The target is the ATP-cone domain of the transcriptional repressor NrdR from Pelotomaculum thermopropionicum.

Target sequence: LIVVKKDGRREAFHRQKLLQGLIKACQKRPVSTEKLEAIVDGIERELRQTMEPEIKSQYIGELVMERLRKLDEVAYVRFASVYREFRDAES

Starting antibody Fv, numbered sequentially along each chain: VH: QVQLQESGPGLVKPSQTLSLTCSFSGFSLSADDMEVGWIRQPSGKGLEWLAHIYWDDSKNYNPSLKSRLTISKDTSKNQVSLKITSVTAADTAVYFCARRNDPIGGYDSWGQGTLVTVSS VL: DIQMTQSTSSLSASVGDRVTITCRASQSIYEVLNWYQQKPGKAVKLLIYWANNLHSGVPSRFSGSGSGTDYTLTISSLQQEDFATYFCQQDLSQAETFGQGTKLEIK

Structure prediction before any mutation:
């Protein structure tokens, strides 16, 4: 599974990188690290089920933001800061 | 430049309530991701985190002390306050306030601390 | 609560030495760990955040490493001004905790 960045750079999907972004967003929030690991697993499974060989990094960020918005509004705002690293400057 | 300064009573009698104020400048607690925390240090001992308060008024407390702690802010005055009820000699310490301006950073600015002694 | 343990309470070293200070968490903290320096009469300083990121203005001789439960602070060539007490801190959980500190003394 390949992630395509805004600048065209390609890298393999790394579960650890996504998990680190979620941990950063949820520091000291009432969201357990076990739940974050489950979210990462679910996203990874969803991405692999698309059967697409390449996935845009922006799409991954959108999947994360959807889940965070439902869990904790502060974590959602924080992920937007961390997410700039994954999301293009399209806005 | 960021500055924080603690103020407190210096001497408090056992069973009373200890009130501390952190006055700061160079930042606003209304800015996103701003956080102020309270940490104490008994003489010759390590650092003990007490509480922190976020820009959105979310709060967390040291669970061993939670029933005795109340943190609050007055954003318009650039102040954060901490109250500790029912003090004992174990509450004698230097009390620091400190700021975190990034959700992934540590406490990057600290006050000089204020000594509070609990004594009859 | 996540307990942070600094097994060495004091170290003696000479100017120019390479010094390593260790910190262990009671459970995985996913590199959400900070290091601080404390000197008498001075404000506490942040040195390292998120295990290995050097805070602005901190000399490059300071570095951090580690993962899981085991973390280290390294001073590559000790200077006179580095004699101080060093604390690690996790801030992953709602209840932040510090290690008990390691005092670095001149030999």
């Amino acid at each position: 599974l390949i992630v395509v960045k805004k600048d065209g750079r390609r890298e393999a999907f790394h579960r650890q990188k996504l998990l680190q972004g979620l941990i950063k967003a949820c520091q000291k929030r009432p969201v357990s690290t076990e739940k974050l690991e489950a979210i990462v697993d679910g996203i990874e499974r969803e991405l692999r089920q698309t059967m697409e060989p390449e996935i845009k990094s922006q799409y991954i960020g959108e999947l994360v933001m959807e889940r965070l918005r439902k869990l904790d509004e502060v974590a959602y705002v924080r992920f937007a800061s961390v997410y700039r690293e994954f999301r293009d400057a399209e806005s | 430049q960021v500055q924080l300064q603690e103020s407190g009573p210096g001497l408090v009698k056992p069973s009373q309530t200890l009130s501390l104020t952190c006055s700061f400048s160079g930042f606003s607690l209304s800015a996103d991701d701003m956080e102020v925390g309270w940490i104490r240090q008994p003489s010759g001992k390590g650092l003990e985190w007490l509480a922190h308060i976020y820009w959105d008024d979310s709060k967390n407390y040291n669970p061993s002390l939670k029933s005795r702690l109340t943190i609050s802010k007055d954003t318009s005055k650039n102040q954060v306050s901490l109250k500790i009820t029912s003090v004992t000699a174990a509450d004698t310490a230097v009390y620091f306030c400190a700021r975190r301006n990034d959700p992934i950073g540590g406490y990057d600015s600290w006050g000089q601390g204020t000594l509070v002694t609990v004594s009859s | 609560d996540i307990q942070m343990t600094q097994s060495t309470s004091s170290l003696s070293a000479s100017v120019g030495d390479r010094v390593t200070i260790t910190c262990r968490a009671s459970q995985s903290i996913y590199e959400v760990l900070n290091w601080y320096q404390q000197k008498p009469g001075k404000a506490v300083k942040l040195l390292i955040y998120w295990a290995n990121n050097l805070h602005s203005g901190v000399p490059s001789r300071f570095s951090g490493s580690g993962s899981g439960t085991d973390y280290t602070l390294t001073i590559s060539s000790l200077q006179q001004e580095d004699f101080a007490t060093y604390f690690c801190q996790q801030d992953l959980s709602q209840a932040e905790t510090f290690g008990q500190g390691t005092k670095l003394e001149i030999k």

All structures and outcomes here are computed predictions, with no experiment to confirm them.

## Trial 1: VH Tyr54Asp

Following VH Tyr54Asp, predicted binding is greatly reduced relative to the starting design. Tyr54, in CDR-H2, hydrogen-bonds to target Arg78. An aspartate could in principle pair with that arginine, but the variant cannot be placed reliably on the target. The shorter side chain may lack the reach and surface of the ring. The starting design remains the running best.

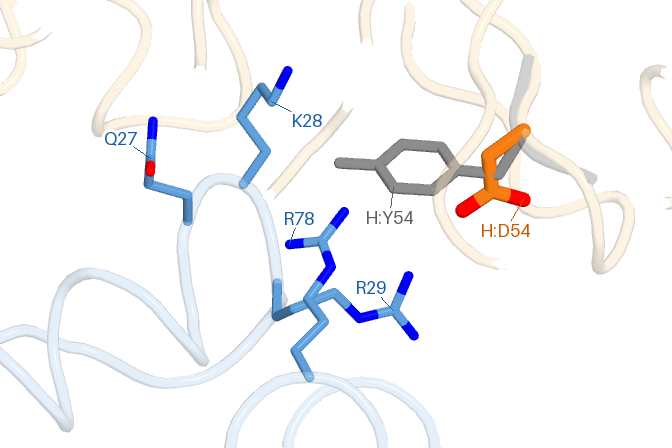
VH Tyr54Asp overlaid on the earlier pose, with the old side chain in gray, the new one in orange and target Gln27, Lys28, Arg29 and Arg78 in blue. Throughout, dashed lines are the polar contacts of just the one model drawn; the text follows the consensus of the predictions, so the two can differ.

## Trial 2: VH Ser58Lys

All told, the VH Ser58Lys variant is predicted to bind far more weakly than the running best. Ser58 in CDR-H2 forms a hydrogen bond with target Arg29. The lysine's position is uncertain, but a long cationic side chain beside an arginine plausibly trades that bond for repulsion. Ser58 stays.

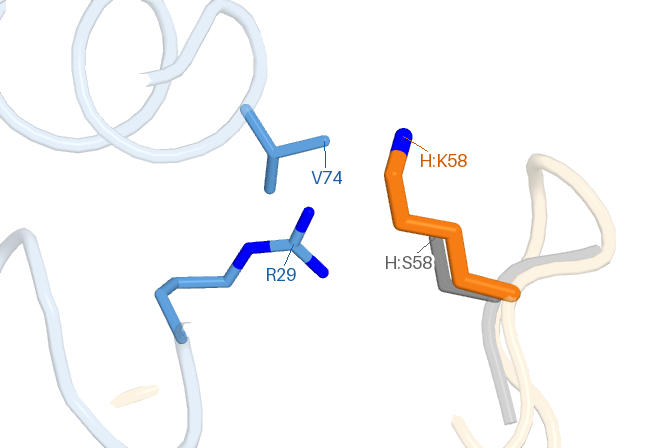
VH Ser58Lys overlaid on the earlier pose, with target Arg29 and Val74.

## Trial 3: VL Leu92Val

What VL Leu92Val produces is much weaker predicted binding. Leu92 in CDR-L3 rests against target Thr33, and its backbone hydrogen-bonds to the backbone of target Lys28. No dependable geometry emerges for valine. Being shorter and branched closer to the main chain, it may both miss Thr33 and disturb the backbone pairing. The mutation is dropped.

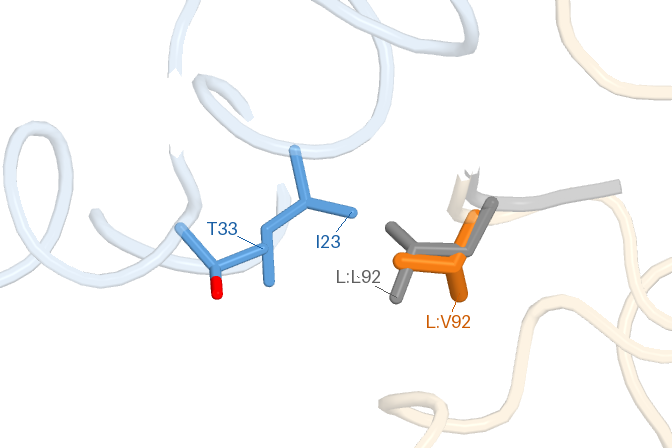
VL Leu92Val superimposed on the earlier pose, with target Ile23 and Thr33.

## Trial 4: VH Tyr54Glu + VL Trp50Gln

According to the prediction, VH Tyr54Glu + VL Trp50Gln makes the binder far worse at holding the target. Beforehand, VH Tyr54 bonds to target Arg78, while Trp50 in CDR-L2 lies against target Lys24 and Gln27 and hydrogen-bonds to the latter. The new contacts are unresolved. Losing two aromatic surfaces is a likely cost, though the share of each is unknown. Neither mutation is kept.

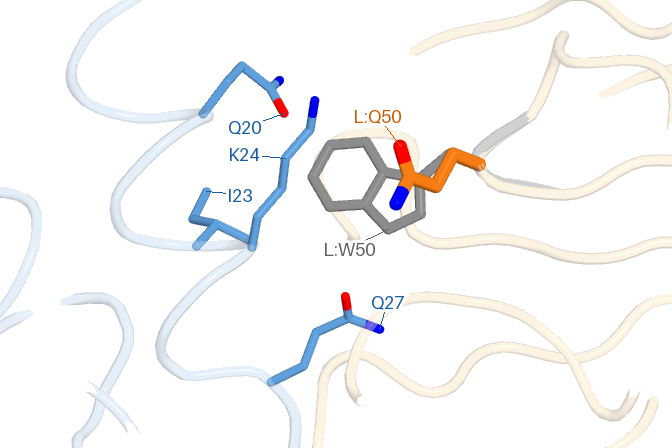
VL Trp50Gln overlaid on the earlier pose, with target Gln20, Ile23, Lys24 and Gln27.

## Trial 5: VL Val32Asn

Binding after VL Val32Asn is expected to be sharply reduced. Val32 in CDR-L1 sits against target Gln27. Asparagine offers hydrogen-bonding groups to that glutamine, yet the variant has no well-defined binding mode. This suggests that a compact nonpolar surface serves better here, and valine stays.

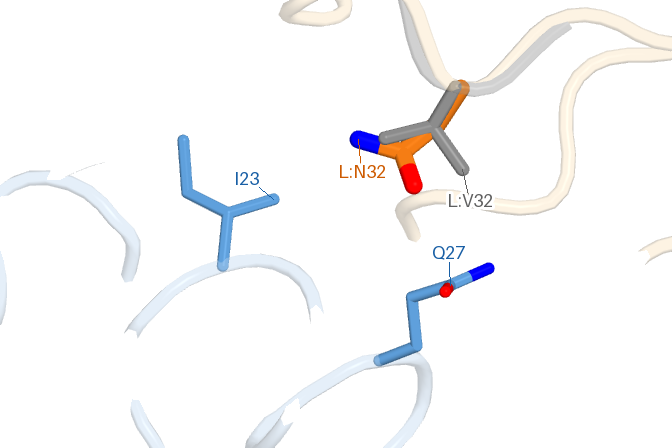
VL Val32Asn superimposed on the earlier pose, with target Ile23 and Gln27.

## Trial 6: VH Asn60Tyr

The computed change in binding for VH Asn60Tyr is a large decrease. Asn60 in CDR-H2 hydrogen-bonds to the backbone of target Lys28. Such a bond demands precise spacing, which the much larger tyrosine probably cannot keep, although its placement is too uncertain to tell. The running best is unchanged.

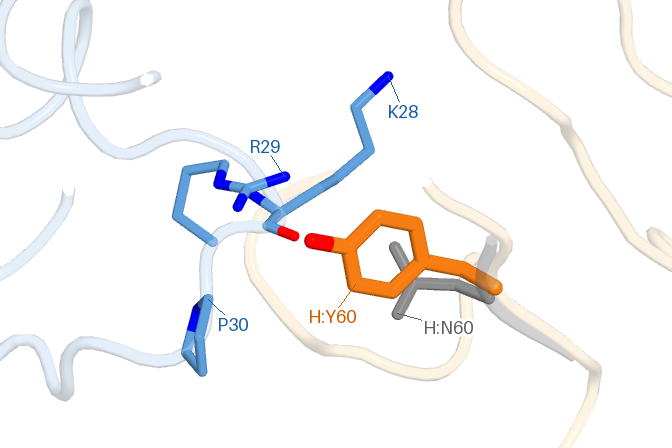
VH Asn60Tyr overlaid on the earlier pose, with target Lys28, Arg29 and Pro30.

## Trial 7: VH Pro103Trp + VH Ile104Tyr

Following VH Pro103Trp + VH Ile104Tyr, modelled binding is reduced. Neither original CDR-H3 residue touches the target consistently, and no trustworthy contacts can be assigned to the replacements. The contacts therefore do not explain the loss, and a change in loop shape is only one possibility. Both mutations are dropped.

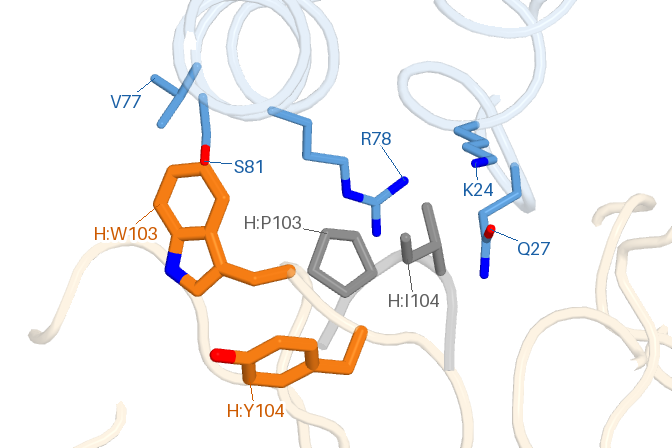
VH Pro103Trp + VH Ile104Tyr, with target Lys24, Gln27, Val77, Arg78 and Ser81.

## Trial 8: VH Tyr54Arg + VL Glu96Asp

Overall, the VH Tyr54Arg + VL Glu96Asp variant is predicted to bind more weakly. In the running best, VH Tyr54 bonds to target Arg78, and Glu96 in CDR-L3 lies along target Lys28 and forms a salt bridge with it. The variant's arrangement is uncertain. The new arginine may repel Arg78, and the shorter aspartate may reach Lys28 less easily, but the two effects cannot be separated. Neither mutation carries forward.

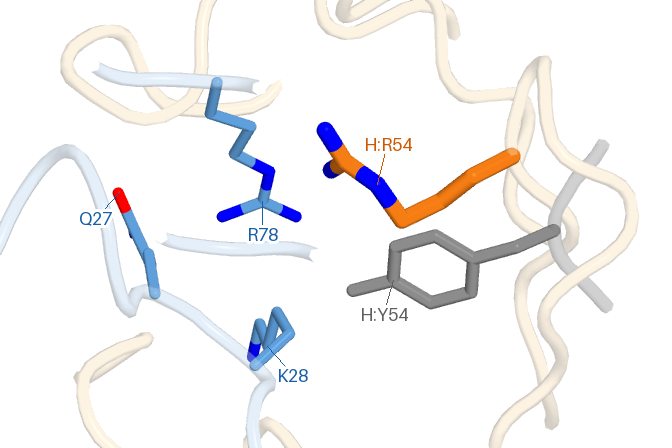
VH Tyr54Arg, with target Gln27, Lys28 and Arg78.

## Trial 9: VH Asp56Phe

VH Asp56Phe produces weaker predicted binding. Asp56 in CDR-H2 only grazes target Val74. Phenylalanine might seem a better neighbor for valine, but no reliable complex emerges. So faint an original contact does little to explain the result. Asp56 stays.

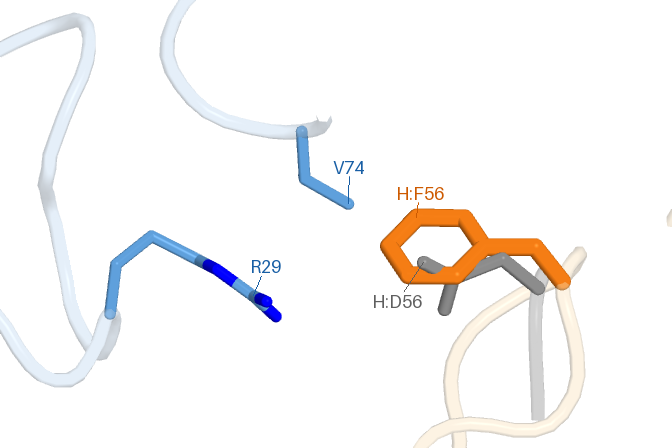
VH Asp56Phe overlaid on the earlier pose, with target Arg29 and Val74.

## Trial 10: VH His52Asp + VH Arg100Ala

According to the prediction, VH His52Asp + VH Arg100Ala makes the binder better at holding the target. Both original residues press against target Lys28, and Arg100 in CDR-H3 brings its own positive charge close to the lysine's. Afterward, Asp52 in CDR-H2 forms a salt bridge with Lys28, and Ala100 makes no persistent contact. VL Trp50 also loses its packing against target Gln27.

The likely benefit is a more favorable charge environment for Lys28, though this trial cannot credit either mutation alone. The double mutant becomes the running best.

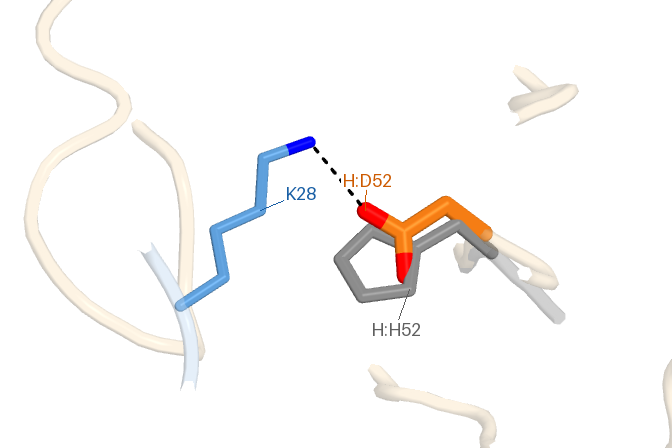
VH His52Asp, with target Lys28.

## Trial 11: VL Trp50Ile

Binding after VL Trp50Ile is expected to fall far below that of the new running best, where Trp50 covers target Ile23 and Lys24. The isoleucine variant cannot be positioned with confidence. Hydrophobic character alone seems insufficient, and a need for the broad, flat indole would also fit the glutamine result in trial 4. Tryptophan is retained.

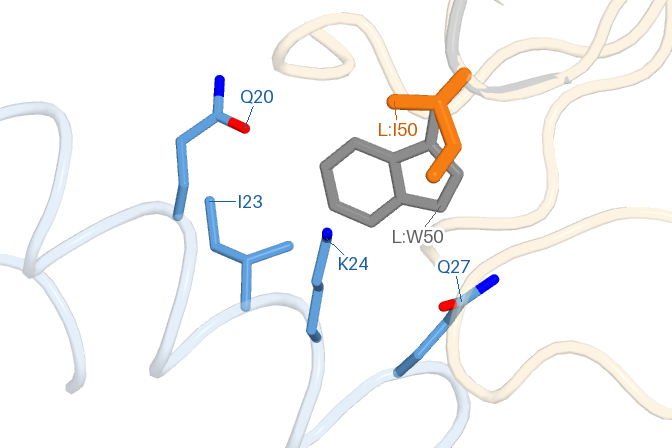
VL Trp50Ile superimposed on the earlier pose, with target Gln20, Ile23, Lys24 and Gln27.

## Trial 12: VH Tyr54Asp

On this background, the computed change in binding for VH Tyr54Asp is again a large decrease. Tyr54 now only brushes target Gln27, Lys28 and Arg78, and the aspartate's contacts are undetermined, so the contacts alone do not account for the size of the loss. Every variant with a charged residue here fares worse, whichever the sign, although two carry a second mutation. That points to a preference for the neutral aromatic ring, which stays.

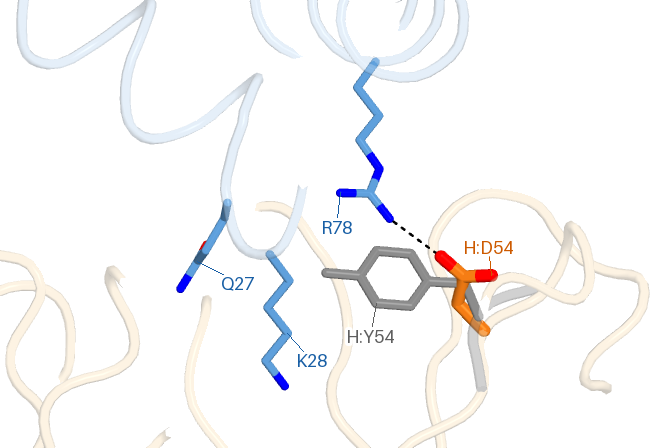
VH Tyr54Asp, with target Gln27, Lys28 and Arg78.

## Trial 13: VH Asp102Phe

Following VH Asp102Phe, predicted binding is enhanced. Asp102 in CDR-H3 forms a salt bridge with target Arg78, whereas phenylalanine nestles against target Lys24, Arg78 and Val82. Elsewhere, VH Glu35 gains a salt bridge to Arg78, and VH Asp32 comes into contact with target Val77.

Lysine and arginine have long hydrocarbon stems, which together with valine can form a nonpolar patch. The ring appears to exploit that patch while Glu35 takes over the charge pairing. This variant becomes the running best.

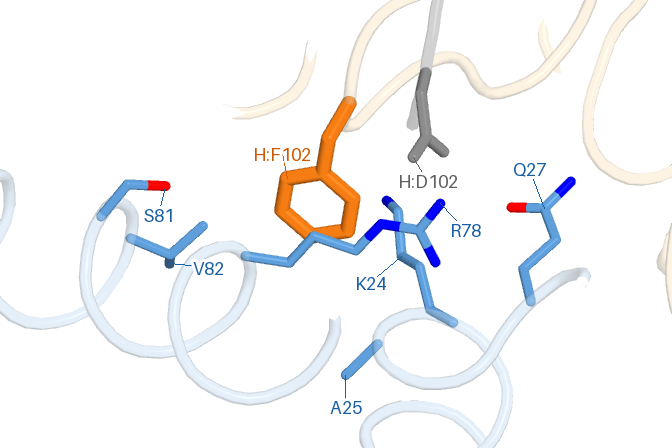
VH Asp102Phe, with target Lys24, Ala25, Gln27, Arg78, Ser81 and Val82.

## Trial 14: VH Pro103Ala

On balance, the VH Pro103Ala variant is predicted to bind about as well as the running best. Proline and alanine both make only glancing contact with target Lys24, so the proline ring seems to add little. The salt bridge from VH Glu35 to target Arg78 disappears without an evident penalty, suggesting that it is dispensable. The mutation is not carried forward.

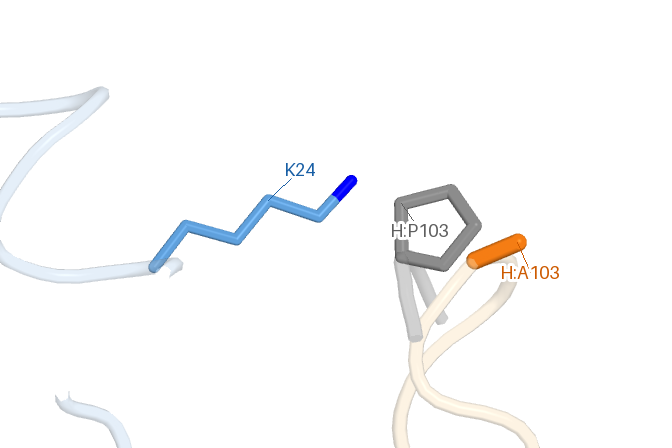
VH Pro103Ala, with target Lys24.

## Trial 15: VH Asp52His

What VH Asp52His produces is tighter predicted binding. In the running best, Asp52 has only marginal contact with target Lys28, while the restored histidine packs against it. VH Tyr54 gains a hydrogen bond to the Lys28 backbone and contact with target Arg29, and VL Asp91 gains a salt bridge to Lys28. In exchange, VH Glu35 and VL Glu96 lose their salt bridges to that lysine, and VH Asp32 loses its packing on target Val77.

With VH Arg100 gone and other acidic residues nearby, a close fit around Lys28 may matter more than another negative charge. This hints that Arg100Ala drives the gain in trial 10, though it is never tested alone. The histidine variant becomes the running best.

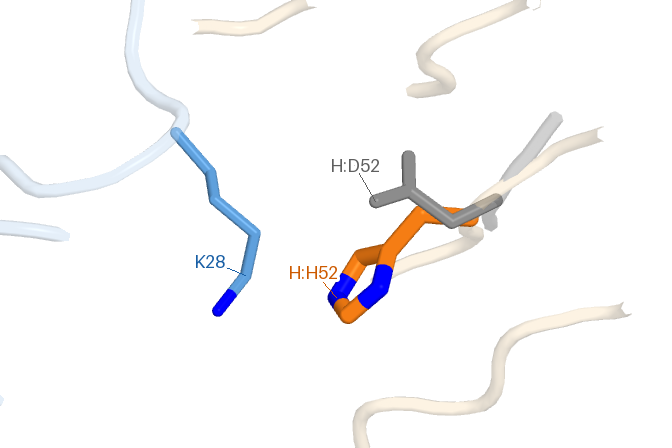
VH Asp52His, with target Lys28.

## The overall best design

The best design is the starting Fv with VH Arg100Ala + VH Asp102Phe. It is predicted to bind far better than the start, and its interface is modelled with confidence.

Sequence: VH: QVQLQESGPGLVKPSQTLSLTCSFSGFSLSADDMEVGWIRQPSGKGLEWLAHIYWDDSKNYNPSLKSRLTISKDTSKNQVSLKITSVTAADTAVYFCARANFPIGGYDSWGQGTLVTVSS VL: DIQMTQSTSSLSASVGDRVTITCRASQSIYEVLNWYQQKPGKAVKLLIYWANNLHSGVPSRFSGSGSGTDYTLTISSLQQEDFATYFCQQDLSQAETFGQGTKLEIK

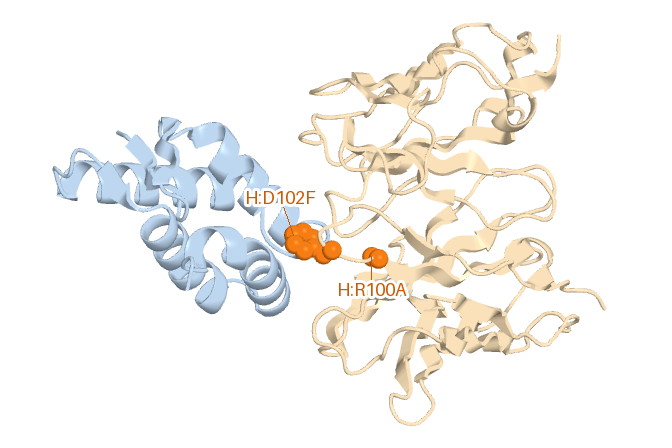
The whole final complex, with the target in pale blue, the binder in pale orange and the side chains that differ from the start as orange spheres.

## What this target wants

The predictions favor a binder that closely surrounds the target loop from Gln27 to Pro30. Target Lys28 is central: VH His52 and VL Glu96 flank it, acidic VL Asp91 pairs with its charge, and VH Tyr54, VH Asn60 and the main chain of VL Leu92 bond to its backbone. Target Gln27 is met by nonpolar VL Val32 and by hydrogen bonds from VL Trp50 and VL Asp91, while target Arg29 suits small, polar VH Ser58.

They also favor aromatic rings at VL 50, VH 54 and VH 102, the last covering target Lys24, Ala25, Arg78 and Val82, along with a small neutral residue at VH 100. They disfavor positive charges near target Lys28, Arg29 or Arg78, shortening VL Leu92, and adding bulky rings at VH 56, at VH 60 or at VH 103 and 104 together. Although the site is rich in basic residues, the predictions prefer a well-fitting ring to aspartate at VH 52, 54 and 102.